The starting design is a 92-residue helical minibinder aimed at a bacterial galactoside O-acetyltransferase. It lays its first and third helices against a hydrophobic, partly helical patch of the target, with polar contacts to the neighbouring strands and loops. Every structure and outcome here is computed, with nothing measured in the laboratory.

Target sequence: MKRWARNAFFPAWRVHLLRWCGYRIGRDVYIADDILIAEELEDKGNLTIGDRVSMAPRVTLVLSSHPNESRIRDFAPVKRAPIVIEPDVWLGAGVVVLPGVTIGRGAVVGANSVVTQDVPPLHVVAGQPARTIRVLTPPTGWS

Starting binder sequence: DEELEFESPRELFKYLFYFLQDIEHSHDPERDAREIIRYMEEIIRFAEGGDLSPDLAEEMLKFLLKFISNHNPDYEDDARDILERIREFRRQ

Predicted complex (target, then binder):
């Protein structure tokens, strides 16, 4: 019987392995199952995940993508750029983050959203492409 | 193919990560354990070849042994043998 899959212990090992891959991952990060980091060797792990970030299942972080043998390769813009997920961010299930995006501290991304541009702190965004639907109001003294 | 050969430790770690991620949904602990042993052998190969710190290699091998012990104890001795190999290598 596989008891590891039902323990908080396995998410901790997932983060541990990702750190060994060279990604910069902060403390108290939770990454659920089926994360995909889409990159090429040249990207060198250009991913930073801040403290206390929470990622639901099936999050996709795209650091780069290439048209390969498609004939548009000669004129399609290939984007390779880092992704920065600042502390306290909450990513819903199935979220896709495109290259070069910074998701600001405490932002929330609704499930199945595609994040194509930076998300300001404490903003709640959703959709394909993601757009702000509200802004969180933290209690006094929250930083 | 039964041979796992990686160009670098980083490539190995990435493949290992996705393999372990998928194992949460697996119902074949026998195949899973055999594959983990293959990963452990690649880890020690990199350490003995100088491409991976023996300290980090032992840390990874201990983690994988714990994984095997919880999923398929029939392969536990094989995994412990590999862990002893890295410990012997580190005494150099």
């Amino acid at each position: 019987m596989k008891r590891w899959a039902r323990n908080a212990f396995f998410p901790a090992w997932r983060v541990h392995l990702l750190r060994w891959c060279g990604y910069r991952i902060g403390r108290d990060v939770y990454i659920a199952d089926d994360i995909l980091i889409a990159e090429e060797l040249e990207d060198k792990g250009n991913l930073t995940i801040g403290d206390r970030v929470s990622m639901a299942p099936r999050v996709t972080l795209v650091l780069s993508s290439h048209p390969n043998e498609s004939r548009i390769r000669d004129f399609a813009p290939v984007k390779r750029a880092p992704i920065v997920i600042e502390p306290d961010v909450w990513l819903g299930a199935g979220v896709v983050v495109l290259p070069g995006v910074t998701i600001g501290r405490g932002a929330v991304v609704g499930a199945n959203s595609v994040v194509t541009q930076d998300v300001p702190p404490l903003h709640v965004v959703a959709g394909q492409p993601a757009r702000t639907i509200r802004v969180l109001t933290p209690p006094t003294g929250w930083s | 193919d039964e041979e796992l050969e990686f160009e670098s430790p980083r490539e190995l770690f990435k493949y290992l990560f996705y393999f372990l991620q998928d194992i949460e949904h697996s119902h074949d602990p026998e195949r899973d354990a055999r594959e983990i042993i293959r990963y452990m052998e690649e880890i020690i190969r990199f350490a003995e070849g100088g491409d991976l710190s023996p300290d980090l290699a032992e840390e990874m091998l201990k983690f994988l042994l714990k994984f095997i012990s919880n999923h398929n104890p029939d392969y536990e001795d094989d995994a412990r043998d590999i862990l002893e190999r890295i410990r012997e290598f580190r005494r150099q």

Each step makes substitutions in the binder and is compared with the reference, the best design so far, which is initially the starting design.

Q: Binder Phe17 lies against target Arg14, Leu17, Leu18 and Ile35, while binder Glu24 forms a salt bridge with Arg14 near target Asp33. Are Phe17Tyr and Glu24Lys together predicted to improve binding?

A: No, they are roughly neutral, and the reference stays. Tyrosine keeps most of the ring's contacts, trading Ile35 for target Phe9, and lysine pairs with target Asp34. Keeping a ring and exchanging salt bridges may leave the balance intact.

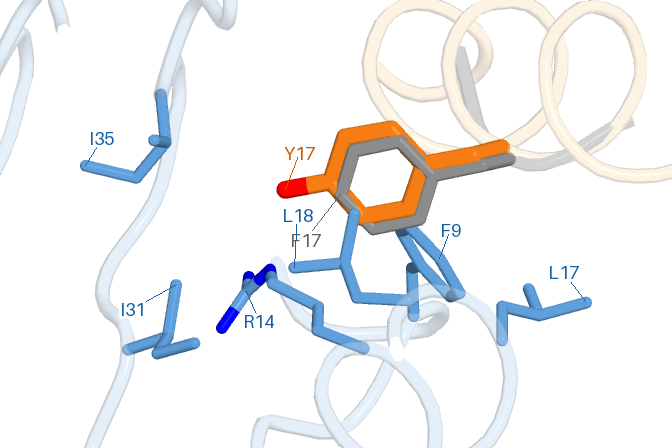
Phe17Tyr beside target Phe9, Arg14, Leu17, Leu18 and Ile35, with the old side chain gray, the new one orange and target residues blue. The close-ups each come from a single predicted structure, whose polar contacts are dashed; the description keeps to bonds found in a majority of the models.

Q: Binder Phe13, in helix 1, rests on target Trp20 and Cys21. Would the binder be expected to bind better or worse after Phe13Ala?

A: Better, and this becomes the reference. Alanine reaches both residues, while binder Arg10 gains contact with Cys21 and Glu24 with target Arg6. The ring was probably bulkier than this spot needs.

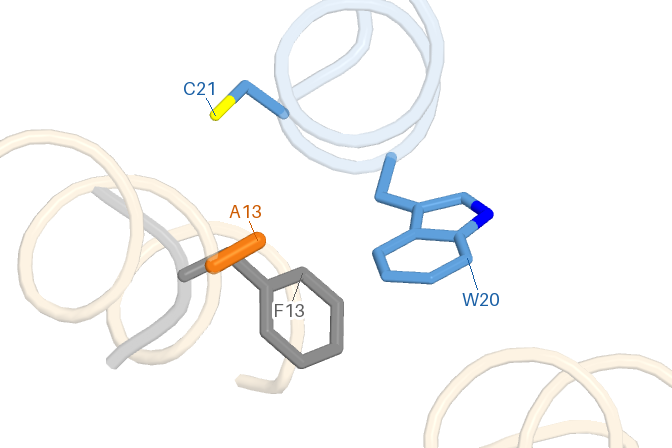
Phe13Ala beside target Trp20 and Cys21.

Q: Binder His71, in helix 3, touches target Trp4, Ala5 and Ala8. Does His71Arg raise, lower or preserve predicted binding?

A: It preserves it, leaving the reference unchanged. Arginine keeps only Trp4, but the binder shifts, bringing its Phe17 and Leu20 against target Trp13. Gains and losses may cancel.

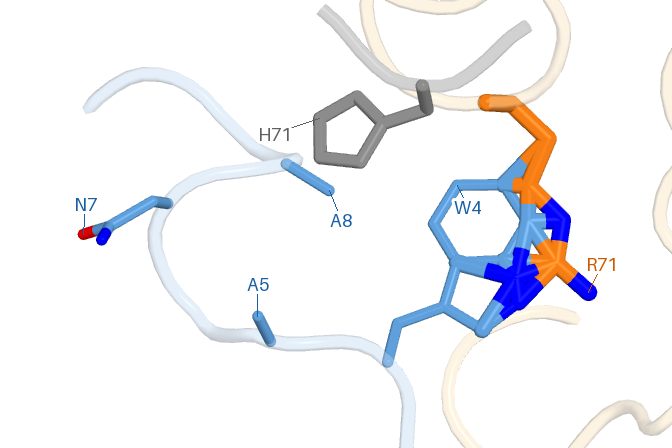
His71Arg beside target Trp4, Ala5 and Ala8.

Q: Binder Phe17 sits among target Phe9, Arg14, Leu17, Leu18 and Ile35, and binder Asp22 lies near the like-charged target Asp34. Do Phe17Val and Asp22Glu improve modelled binding?

A: No, they make it worse and are dropped. Valine reaches only the leucines, and glutamate finds no lasting partner. An underfilled hydrophobic site is a plausible cause, though the substitutions are not separated.

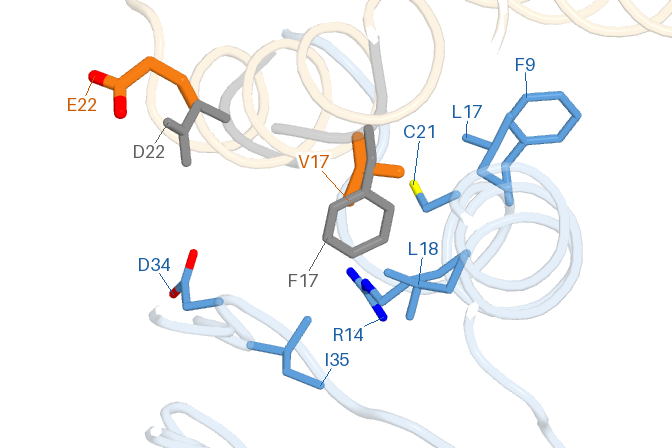
Phe17Val and Asp22Glu with target Phe9, Arg14, Leu17, Leu18, Asp34 and Ile35.

Q: Binder Asp32, in helix 2, hydrogen-bonds to target Trp4, and binder Phe63, in helix 3, contacts target Trp13, Leu17 and Trp20. Would predicted binding be better or worse after Asp32His and Phe63Tyr?

A: Worse, so neither is kept. Histidine touches Trp4 without the hydrogen bond. Tyrosine keeps Trp13 but exchanges Leu17 and Trp20 for target His16. Either loss could be responsible.

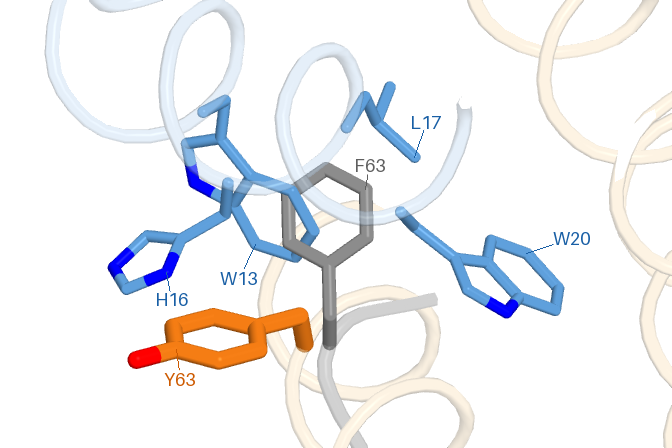
Phe63Tyr beside target Trp13, His16, Leu17 and Trp20.

Q: Binder Gln21 touches target Phe9 and Asp34 and hydrogen-bonds to the backbone of Asp34 and Ile35. Does Gln21Met raise, lower or preserve computed binding?

A: It lowers it sharply and is discarded. Methionine merely rests against Asp34. Lacking an amide, it cannot make the same bonds and probably leaves the target's backbone groups unsatisfied.

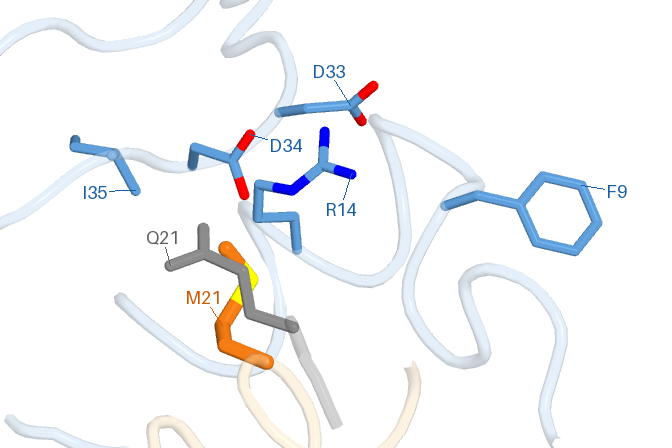
Gln21Met beside target Phe9, Asp34 and Ile35.

Q: Binder Arg10 hydrogen-bonds to the backbone of target Cys21, touches target Lys44 and forms a salt bridge with target Glu39. Is Arg10Val predicted to improve binding?

A: Yes, and it joins the reference. Valine only grazes target Trp20 and Cys21, so the contacts do not explain the gain. Removing a flexible, positive side chain near Lys44 might help.

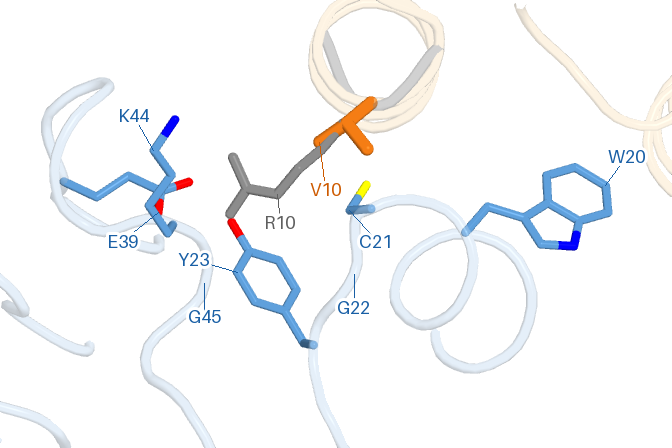
Arg10Val with target Trp20, Cys21, Glu39 and Lys44.

Q: Binder His71 now contacts target Arg3 and Trp4 and hydrogen-bonds to their backbone. In this setting, would modelled binding be better or worse after His71Arg?

A: Neither, it should be similar, and histidine stays. Arginine only brushes the target's N-terminal residues, while binder Phe67 gains target Trp13. The histidine's hydrogen bonds seem dispensable.

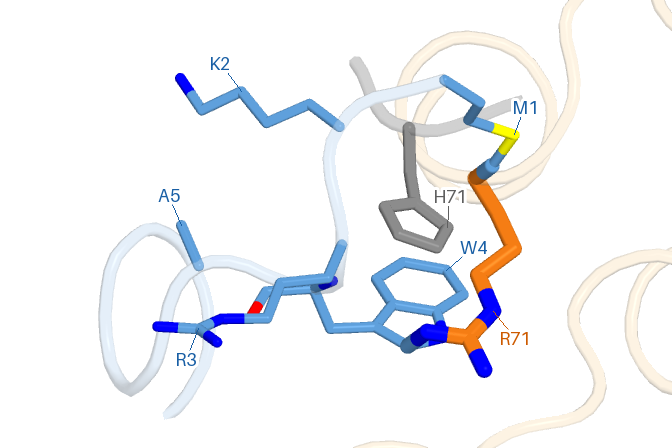
His71Arg near target Met1, Lys2, Arg3 and Trp4.

Q: Binder Asn70, in helix 3, makes glancing contact with target Ala8 and Phe9. Does Asn70Leu raise, lower or preserve predicted binding?

A: It preserves it and is not adopted. Leucine reaches target Trp13, but binder Phe67 loses Phe9 and Glu24 loses a salt bridge with target Arg6, perhaps offsetting the gain.

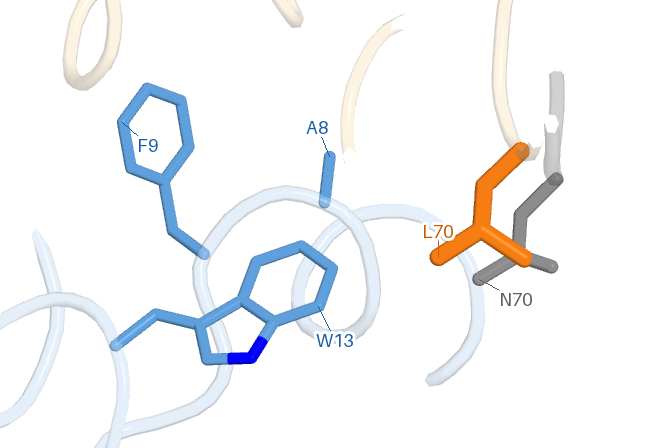
Asn70Leu with target Ala8, Phe9 and Trp13.

Q: Binder Phe17 nestles among target Trp13, Arg14, Leu17, Leu18 and Ile35. Does Phe17Met improve computed binding?

A: No, it makes it far worse, and phenylalanine stays. The binder can no longer be placed reliably, so no new contacts can be described. Alongside the tyrosine and valine results, this suggests that the site needs a flat, rigid ring as well as hydrophobicity.

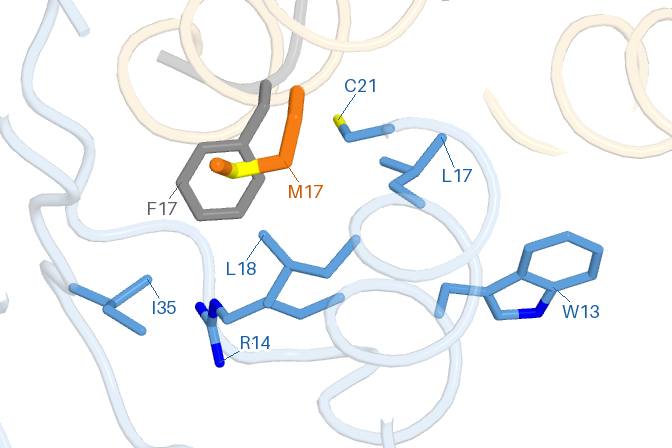
Phe17Met with target Trp13, Arg14, Leu17, Leu18 and Ile35.

Q: Binder Asn70 still skims target Ala8 and Phe9. Would the binder be expected to bind better or worse after Asn70Phe?

A: Neither, and the reference stands. The ring meets target Trp4 and Phe9, but binder Pro29 and Asp32 lose contact with Trp4. As with leucine, added bulk seems to redistribute contacts without a net benefit.

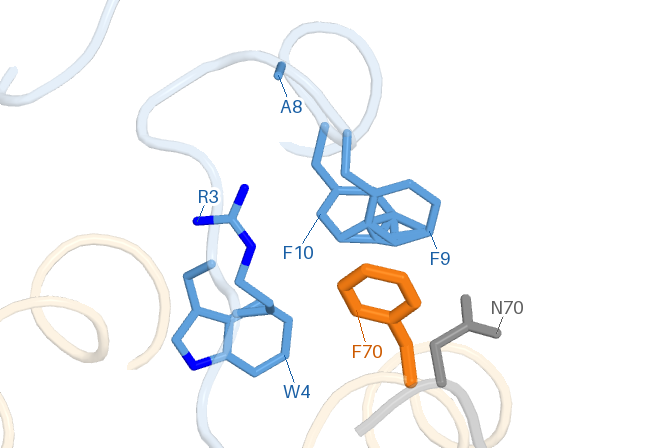
Asn70Phe beside target Trp4, Ala8 and Phe9.

Q: Binder Leu16, in helix 1, leans on target Leu17. Does Leu16Phe raise, lower or preserve modelled binding?

A: It lowers it greatly and is set aside. The ring hardly reaches Leu17. That small loss alone does little to explain the drop, but phenylalanine may fit poorly among the binder's own helices.

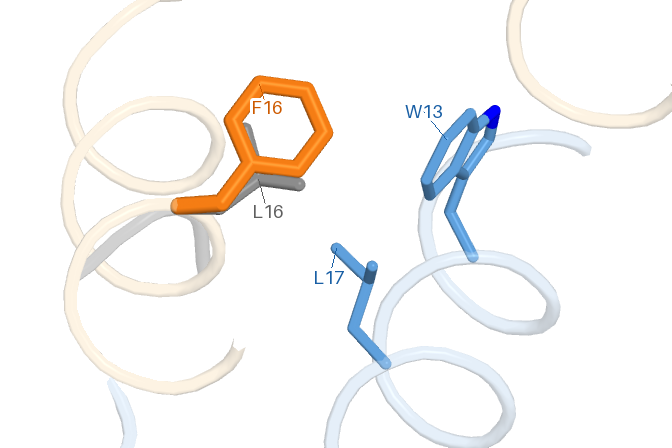
Leu16Phe beside target Trp13 and Leu17.

Q: Binder Leu20, one helical turn along, contacts target Trp13. Is Leu20Trp predicted to improve binding?

A: No, it makes binding far worse, so leucine stays. Tryptophan touches target Phe9, Phe10, Trp13 and Leu17, while binder Glu24 loses target Arg6 and Pro29 loses target Lys2. The large ring may crowd the interface, so wider contact need not mean better fit.

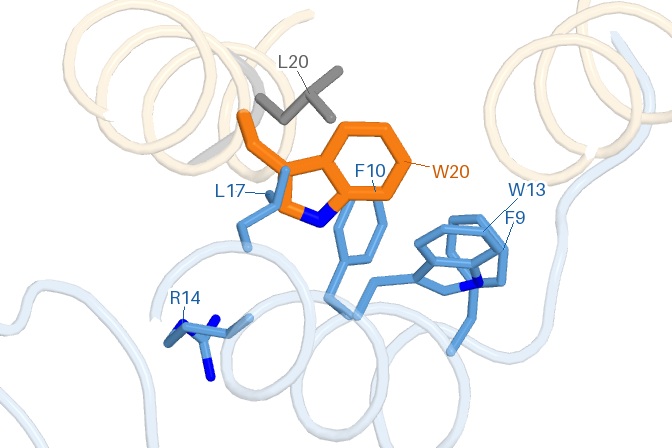
Leu20Trp among target Phe9, Phe10, Trp13 and Leu17.

Q: Binder Lys14 touches target Cys21 and forms a salt bridge with target Glu39, while binder Pro29, in helix 2, rests on target Lys2 and Trp4. Would computed binding be better or worse after Lys14Glu and Pro29Asn?

A: Far worse, and both are dropped. Glutamate pairs with target Lys44 but sits close to the negative Glu39, and asparagine only brushes proline's partners. Repulsion and lost packing could both contribute.

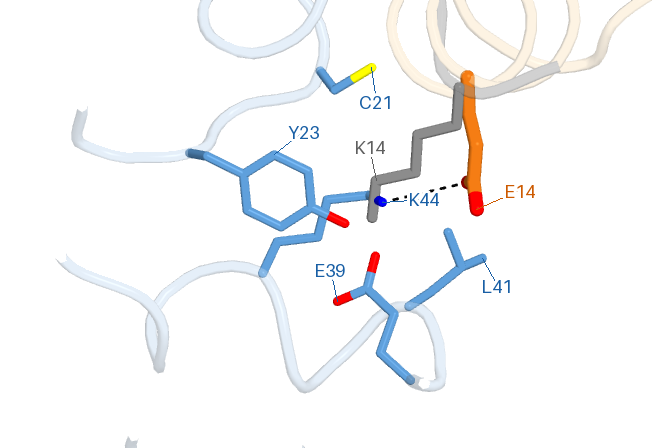
Lys14Glu with target Cys21, Glu39 and Lys44.

Q: With binder Pro29 against target Lys2 and Trp4, does Pro29Trp raise, lower or preserve predicted binding?

A: It lowers it, and proline stays. Tryptophan keeps only Lys2, and binder Ile36 also loses Trp4. Proline's compact, rigid ring may suit this corner better than either replacement tried.

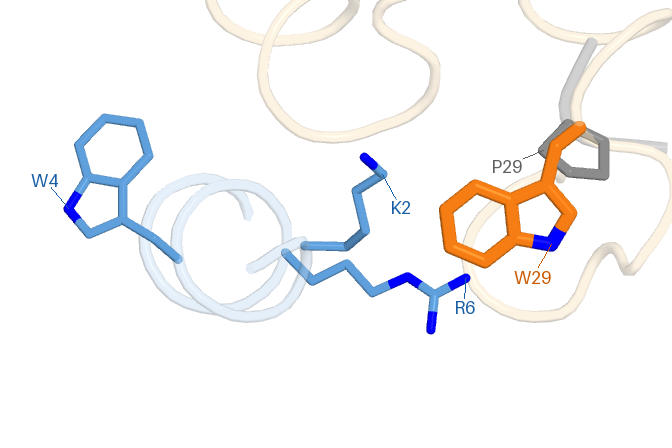
Pro29Trp beside target Lys2 and Trp4.

Q: Binder Phe67, in helix 3, lies against target Trp4 and Phe9. Does Phe67Asn improve modelled binding?

A: No, it makes it worse and is not kept. Asparagine touches the same residues, but a small polar amide is probably a poor partner for their aromatic rings.

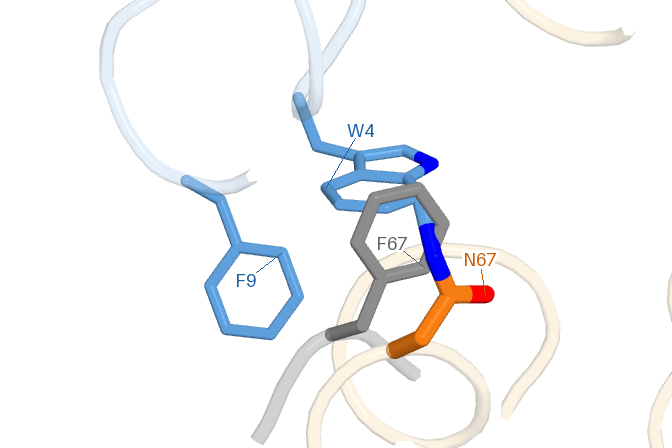
Phe67Asn beside target Trp4 and Phe9.

Q: Binder Ile23, in helix 1, contacts target Trp4, and binder Met60, in helix 3, contacts target Trp20. Would the binder be expected to bind better or worse after Ile23Met and Met60Arg?

A: Better, and both enter the reference. Methionine extends to target Phe9 while keeping Trp4, arginine stays against Trp20, and binder Leu16 gains Trp20 too. Longer reach at position 23 or a cation beside a tryptophan ring could help, but neither substitution is tested alone.

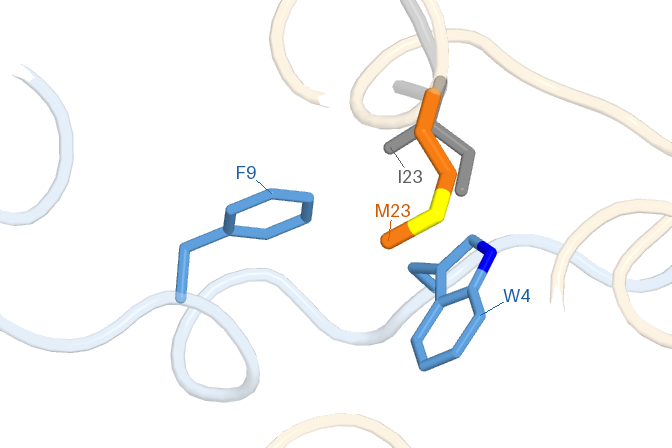
Ile23Met beside target Trp4 and Phe9.

Q: Binder Lys14 touches target Cys21 and pairs with target Glu39, and binder Phe67 now contacts target Phe9 and Phe10. Do Lys14Arg and Phe67Ile raise, lower or preserve computed binding?

A: They lower it, and the reference stands. Arginine keeps lysine's contacts, including the salt bridge. Isoleucine exchanges the phenylalanines for target Trp4, and binder Met23 and Glu24 lose Phe9, making position 67 the likelier cause.

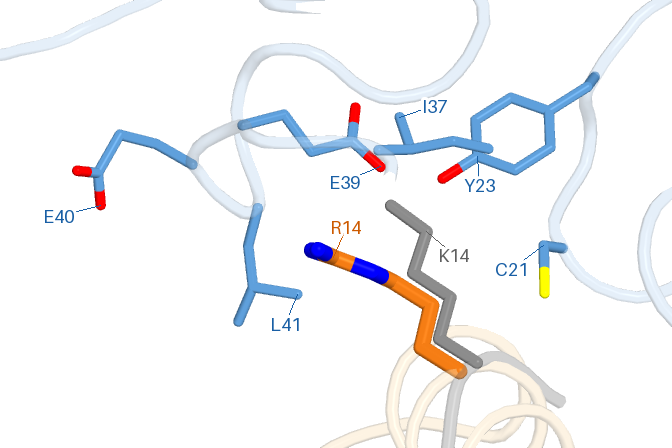
Lys14Arg beside target Cys21 and Glu39.

Q: Starting again with binder Phe67 against target Phe9 and Phe10, is Phe67Ile alone predicted to improve binding?

A: No, it makes binding worse and is dropped. Isoleucine again touches only target Trp4, and the decline needs no change at position 14. Together with the asparagine result, this points to a preference for an aromatic ring.

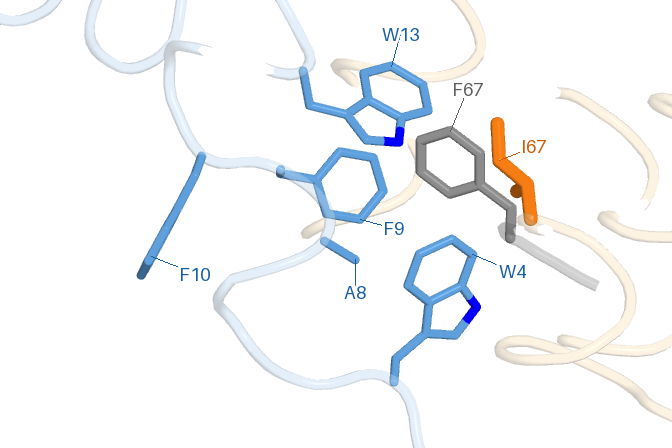
Phe67Ile with target Trp4, Phe9 and Phe10.

The best design overall carries Arg10Val, Phe13Ala, Ile23Met and Met60Arg. Its interface is modelled with confidence, and it is predicted to bind far better than the starting design.

Final binder sequence: DEELEFESPVELAKYLFYFLQDMEHSHDPERDAREIIRYMEEIIRFAEGGDLSPDLAEERLKFLLKFISNHNPDYEDDARDILERIREFRRQ

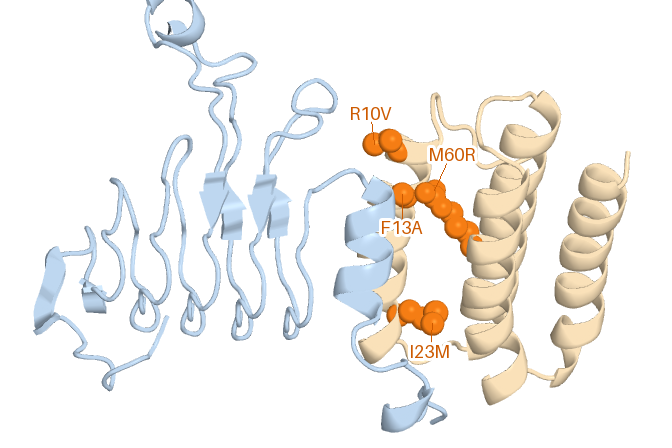
The final complex, with the target pale blue, the binder pale orange and side chains that differ from the start as orange spheres.

For this target, the predictions favor an aromatic ring at binder position 17, against target Leu17, Leu18 and Ile35, and another at 67, against target Phe9 and Phe10. They favor glutamine at 21 to hydrogen-bond with the backbone of target Asp34 and Ile35, leucines at 16 and 20 along the target helix, and proline at 29 beside target Trp4. Beside target Cys21, smaller nonpolar residues do well at 10 and 13.

Evidence from paired substitutions, which is less certain, supports a positive charge at 14 facing target Glu39, Met23 together with Arg60, and keeping Asp32 and Phe63. Positions 70 and 71 tolerate the changes tried without gaining from them. The predictions argue against larger rings at 16, 20 and 29, against giving up the rings at 17 and 67, and against trading the amide at 21 for a hydrophobic side chain.